Substitutions in a minibinder against ribosomal protein L29

The target is the 50S ribosomal protein L29 from Chromatiaceae.

Target sequence: MPNDLDSAERLAIPDFMEDRQSDALERREARIRLAKLEADIAYFQARLELIGEPNSSHRAAQRKLFHLLHKATAKQILDTRRRHTELR

Starting binder sequence: SRTDRRVFRYLVRIARILDAIQEVLRKLKRAPPGSAEARALKAEARRLLRELRRYMRKLQKDVKGVKDKEMKDVAEDLLASGVVRDIQDEIKRN

Structure prediction before any mutation:
Amino acid sequence: MPNDLDSAERLAIPDFMEDRQSDALERREARIRLAKLEADIAYFQARLELIGEPNSSHRAAQRKLFHLLHKATAKQILDTRRRHTELR
Amino acid sequence: SRTDRRVFRYLVRIARILDAIQEVLRKLKRAPPGSAEARALKAEARRLLRELRRYMRKLQKDVKGVKDKEMKDVAEDLLASGVVRDIQDEIKRN
């Protein structure tokens, strides 16, 4: 294979640096997205605790809405963490 | 899906607007009738209701394309709830 020495040296260094830059950008964007999701889920949890037992049809719809949003946001957090296992 | 992500964002916004409206209406009930405070609170409630109507229309437009079954059901229940009309009526009563 006439390209092995040339390919290994050249590809290892430039591809490494490009891949690390792209990975770092992706991790930063994921951290920002995760922080927004964490703020949202804290808000939804607080609202569910304050609403308690609904005393009207509109409060019942509101509680159902917050419960859905909490559950969907929790799933998005778990999915984001799975893709980027080193994030907190 | 793109539609599911858009509808999720609408539902987040709607939830926050509904929460803000309830706070304003609580304050309005305690304000002296005919006061400058009551008038300001009514104006704020009407502004929030306009925002709610805008997002409810966006929700109505997109709900048929939602793929997530639970999200679609919640959106349809919210659209059928009469919440906009009931808030309008409560503003008028105070």

Every structure and binding effect described here is a computational prediction, not a measurement.

1. The A15G variant seems, by prediction, to bind about as strongly as the starting design, our baseline. A15, in the binder's first helix, rests its methyl group against target L65 and F66, and glycine only grazes them. That small hydrophobic contact apparently contributes little, and alanine stays.

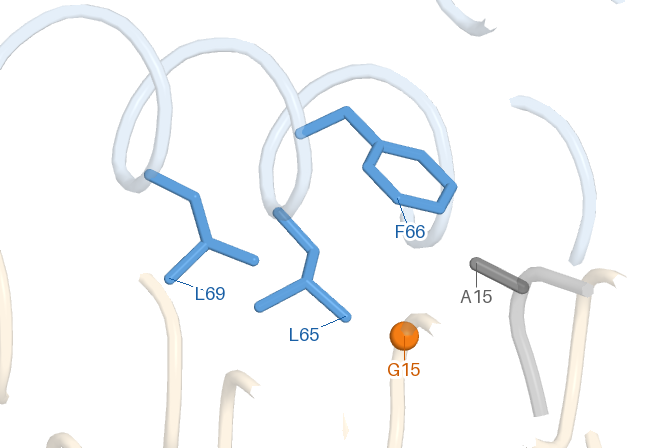
A15G beside target L65, F66 and L69, with the old side chain in gray, the new one in orange and target residues in blue. Throughout, dashed lines are the polar contacts of just the one model drawn; the text goes by what most predictions agree on, which may be fewer bonds.

2. Modelled with D77E, the binder performs like the baseline. D77 in helix 3 forms a salt bridge with target K64, and the longer glutamate keeps the bridge while also lying against the lysine. Either acid seems to reach the charge well enough, so the baseline is unchanged.

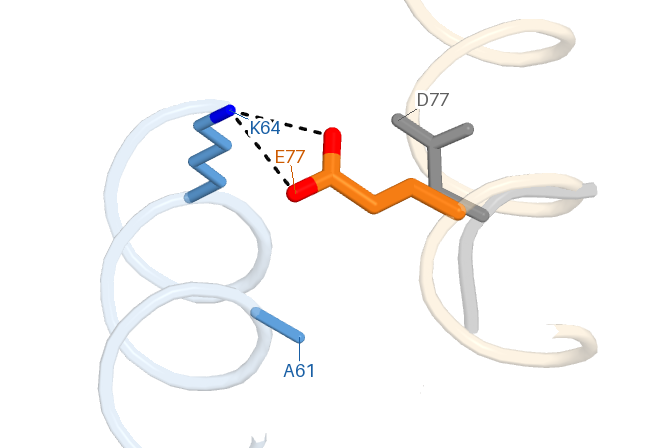
D77E with target A61 and K64.

3. With V12F, the binder is predicted to hold the target more firmly. Valine at this helix 1 position only brushes target L69, whereas phenylalanine settles against target D40 and F44. The larger ring probably spans a gap that valine cannot, finding an aromatic partner in F44. V12F joins the baseline.

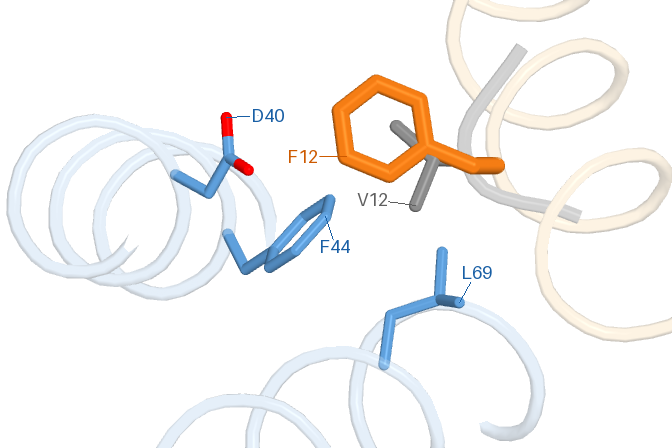
V12F with target D40, F44 and L69.

4. The R30A variant appears to match the new baseline in predicted affinity. Neither arginine nor alanine at this helix 1 site makes a lasting contact with the target, which is presumably why removing the charge matters so little. The substitution is not kept.

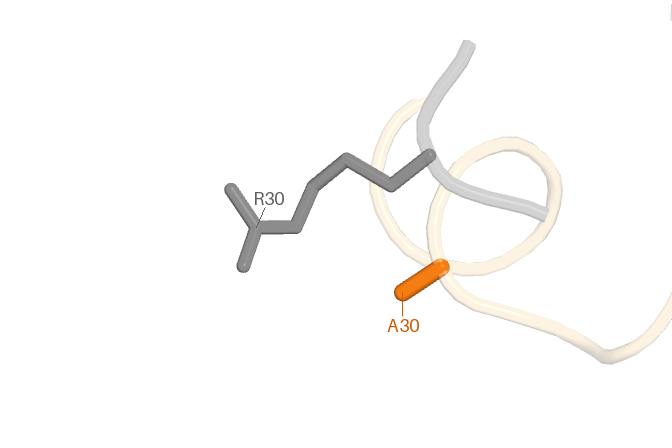
R30A, with no target residue near enough to be drawn.

5. With Q22D modelled in, the binder outperforms the baseline. Q22 in helix 1 scarcely reaches target Q62, but aspartate hydrogen-bonds to it and forms a salt bridge with target R59. The likely benefit is a negative charge beside the arginine, which the neutral amide cannot supply. The baseline now carries V12F+Q22D.

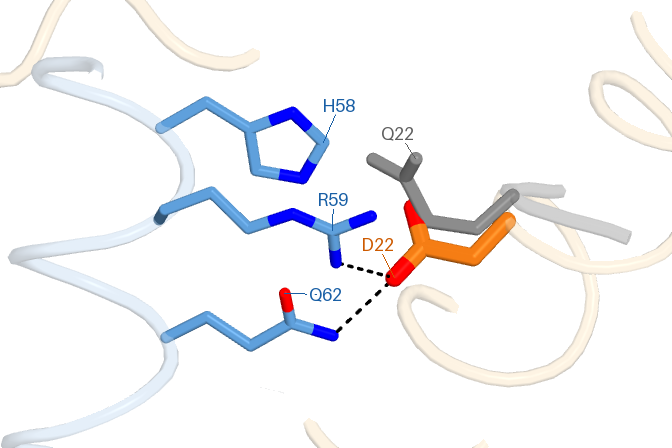
Q22D with target H58, R59 and Q62.

6. With R39E, the binder is expected to hold the target just as firmly. Position 39 lies in helix 2, and neither side chain engages the target in any sustained way. A charge reversal away from the interface seems to go unnoticed, and arginine stays.

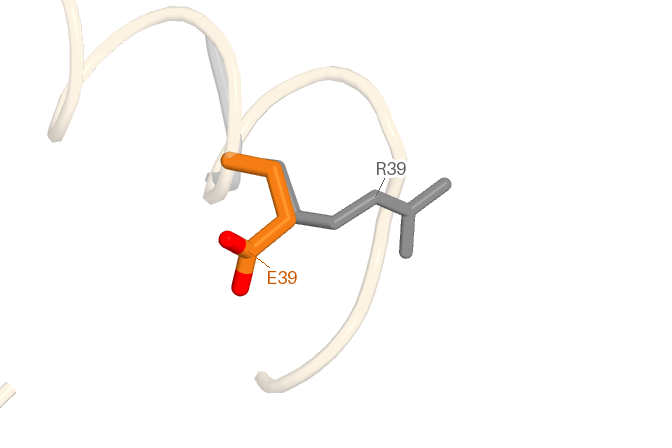
R39E, with no target residue within drawing range.

7. The D22P variant is predicted to bind less strongly than the baseline. Proline gives up both the salt bridge to target R59 and the hydrogen bond to target Q62, with nothing stable in their place. It also lacks the backbone amide hydrogen that a helix uses, so strain in helix 1 may add to the cost. D22 is retained.

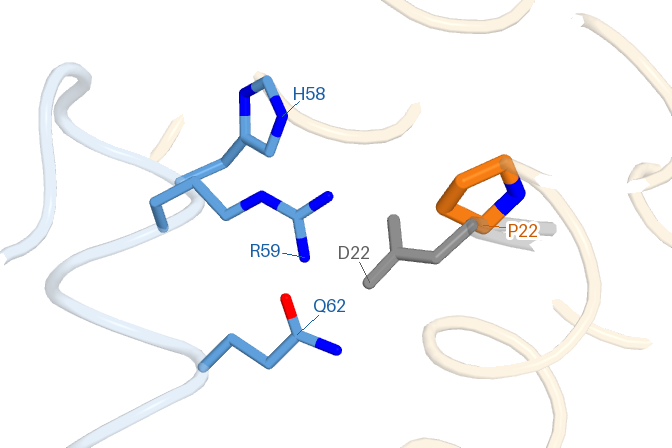
D22P with target H58, R59 and Q62.

8. For D86T, computed performance is level with the baseline. In this comparison, aspartate and threonine both make only glancing contact from helix 4 to target H58. The carboxylate does not appear essential, but threonine offers no advantage and is not adopted.

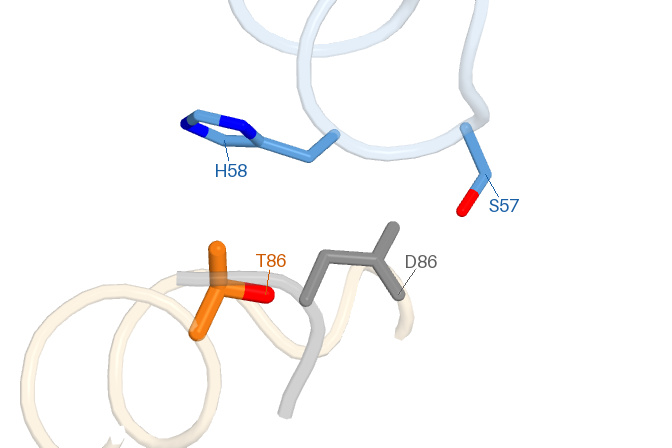
D86T with target S57 and H58.

9. With D19W, the predicted hold on the target is less firm. D19 in helix 1 lies against target Y43 and R47, hydrogen-bonding to the tyrosine and pairing with the arginine's charge. Tryptophan still touches both and extends to target A46 and L50, but makes neither polar interaction. Elsewhere, binder L78 gains contact with target L65, while binder D22 loses its hydrogen bond to target Q62. The lost bonds need not be the cause, since the bulky indole may itself hinder the helix from seating. The baseline stands.

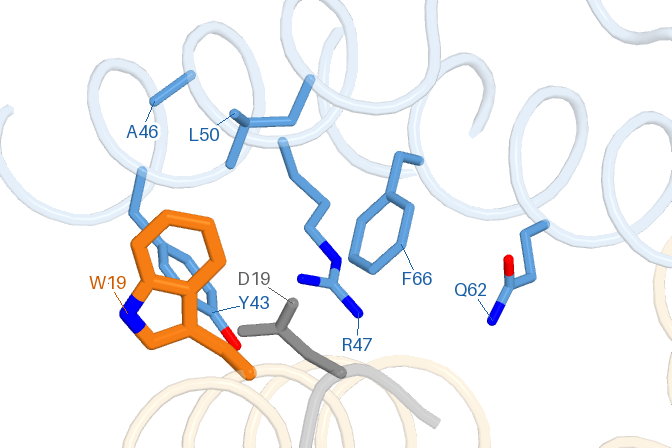
D19W with target Y43, A46, R47, L50, Q62 and F66.

10. The V74Y variant is predicted to bind far less strongly than the baseline. V74 in helix 3 nestles among target K64, L65 and L68, a setting well suited to a compact hydrophobic group. With tyrosine, the binder cannot be placed reliably on the target, so there are no new contacts to interpret. The ring is plausibly too large for the space, and valine stays.

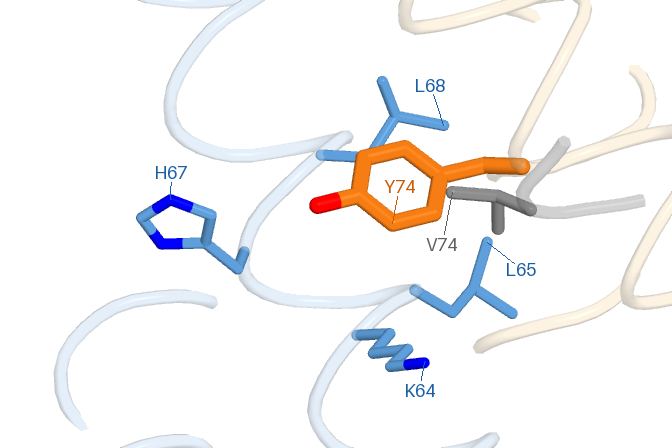
V74Y with target K64, L65, H67 and L68.

11. Modelled with S81V, the binder does about as well as the baseline. S81 in helix 3 has a backbone hydrogen bond with target S57. Valine instead leans against target S57 and A61, and binder L78 picks up target L65. This looks like an even trade of a polar contact for nonpolar ones, and serine is kept.

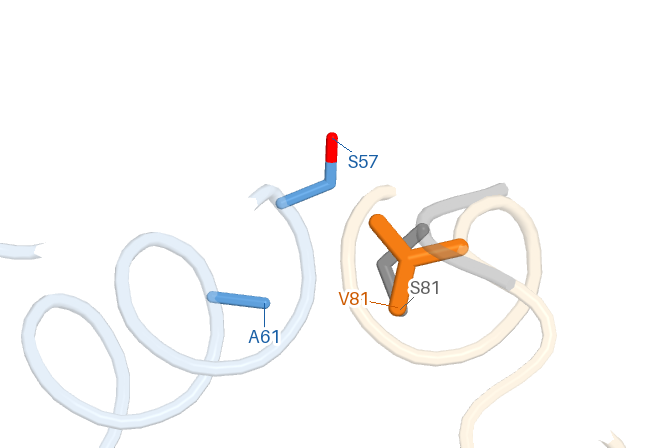
S81V with target S57 and A61.

12. With A15K, the binder is expected to hold the target far less firmly. Alanine fits against target L65 and F66, whereas the lysine variant yields no trustworthy bound arrangement. A long, charged side chain probably finds neither room nor enough water against this hydrophobic patch. A15 remains.

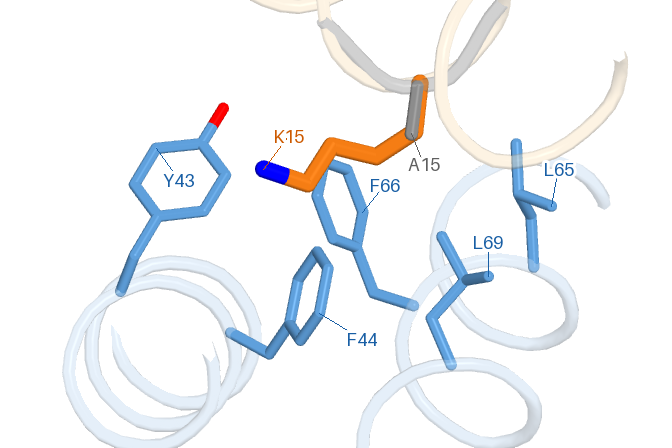
The A15K variant laid onto the earlier design's pose, with target Y43, F44, L65, F66 and L69.

13. The D19G variant seems, by prediction, to bind more strongly than the baseline. Glycine gives up the hydrogen bond to target Y43 and the salt bridge to target R47, and now only skims those residues. Binder L18 comes to rest against target Q62, while binder D22 loses its hydrogen bond to that glutamine. These contacts do not readily explain the gain. One possibility, consistent with the tryptophan result, is that helix 1 seats better with less bulk here. The baseline becomes V12F+D19G+Q22D.

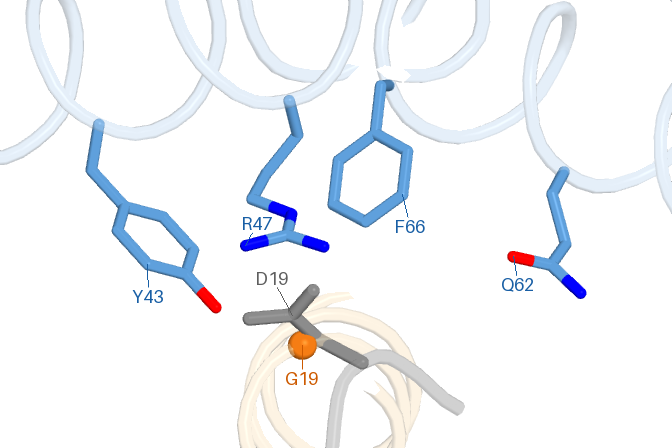
D19G with target Y43, R47, Q62 and F66.

14. With A15E modelled in, the binder underperforms the baseline by a wide margin. Glutamate keeps alanine's contacts with target L65 and F66, adds target F44 and L69, lies against and hydrogen-bonds to target Y43, and forms a salt bridge with target R47. The extra contacts probably fail to repay the cost of crowding a carboxylate into a tight, largely hydrophobic site. The substitution is dropped.

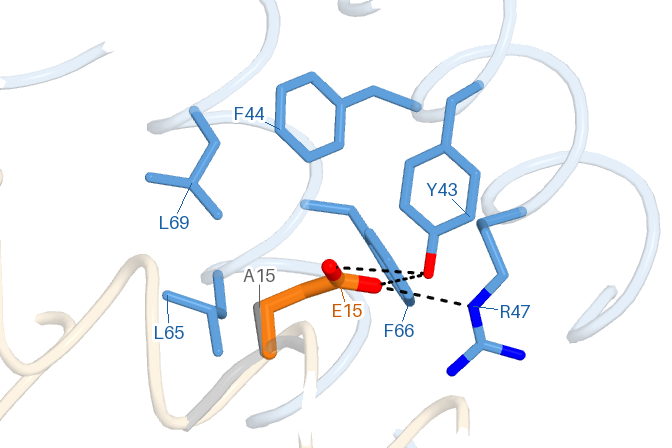
A15E, with the old binder laid onto the new pose, beside target Y43, F44, R47, L65, F66 and L69.

15. With E70L, the computed grip on the target weakens. E70 in helix 3 lies along target L68 and forms a salt bridge with target K71. Leucine preserves only the L68 contact, although binder D22 gains packing against target R47. Loss of the charge pair is the simplest explanation, and glutamate stays.

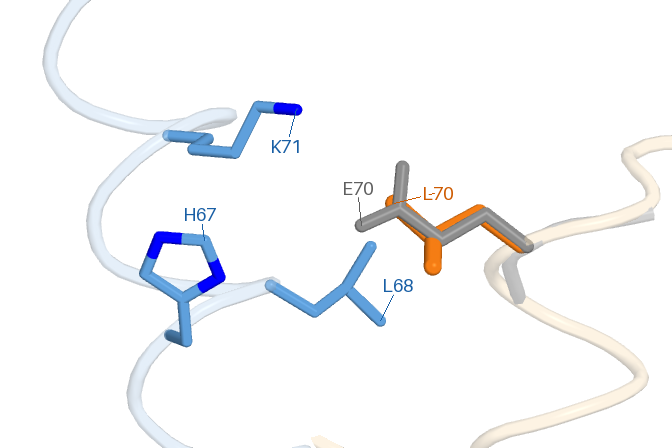
E70L with target H67, L68 and K71.

16. The A15V variant is predicted to bind much less strongly than the baseline. Valine keeps the contacts with target L65 and F66 and adds target L69, but binder S81 no longer rests against target H58. Since valine is uncharged, size is the likely common problem at position 15: glycine is tolerated, while every larger replacement tried fares badly. Alanine is retained.

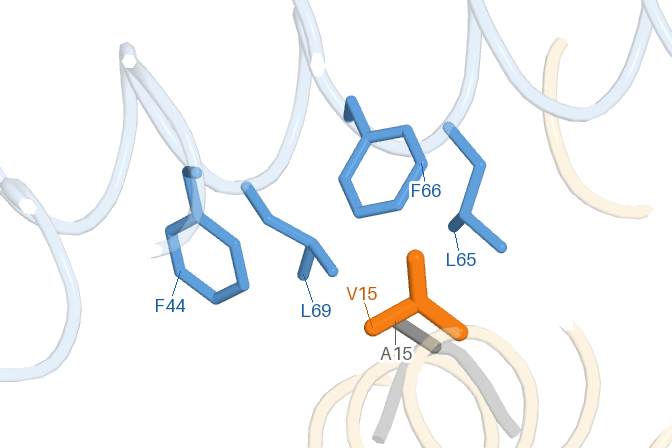
A15V with target F44, L65, F66 and L69.

The best design overall is V12F+D19G+Q22D. It is predicted to bind far better than the starting design, and its interface is modelled with confidence.

Final binder sequence: SRTDRRVFRYLFRIARILGAIDEVLRKLKRAPPGSAEARALKAEARRLLRELRRYMRKLQKDVKGVKDKEMKDVAEDLLASGVVRDIQDEIKRN

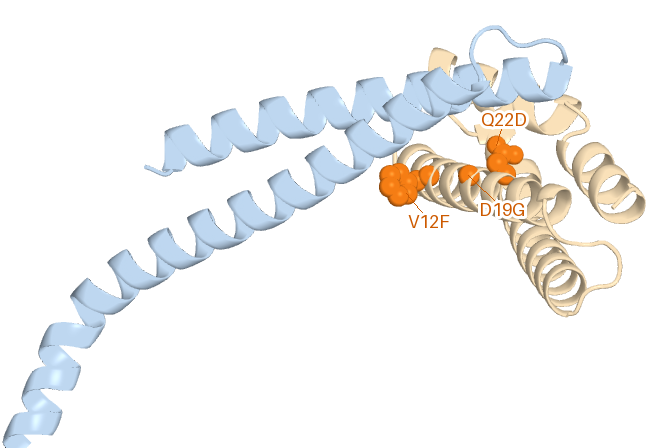
The whole final complex, with the target in pale blue, the binder in pale orange and the side chains that differ from the start as orange spheres.

Against this target, the predictions favor a hydrophobic center built from binder helices 1 and 3. On helix 1, F8 meets target L69 and A72, L11 meets target L65, and A15 meets target L65 and F66. On helix 3, M71 and V74 cover target L68, with V74 also reaching target K64 and L65. Size appears to matter position by position: an aromatic ring at 12 to reach target F44, alanine or glycine at 15, glycine at 19, and a compact hydrophobic residue such as valine at 74. The roles of F8, L11 and M71 rest on modelled contacts alone.

Around that center, the predictions favor acidic binder residues facing the target's basic ones. In the final model, D22 pairs with target R47 and R59, E23 with target R47, E70 with target K71, and D77 with target K64, where glutamate serves about equally well. Binder R16 and L18 rest against target Y43 and Q62 respectively, and binder S81, V83 and D86 gather around target H58, a region that tolerates the substitutions tried at 81 and 86.

The changes to avoid, by these predictions, are side chains larger than alanine at binder position 15, bulky aromatics at 19 or 74, proline at 22, and a hydrophobic replacement for the acid at 70. Extra contacts alone are a poor guide, because a side chain that touches more of this target can still lower the predicted affinity.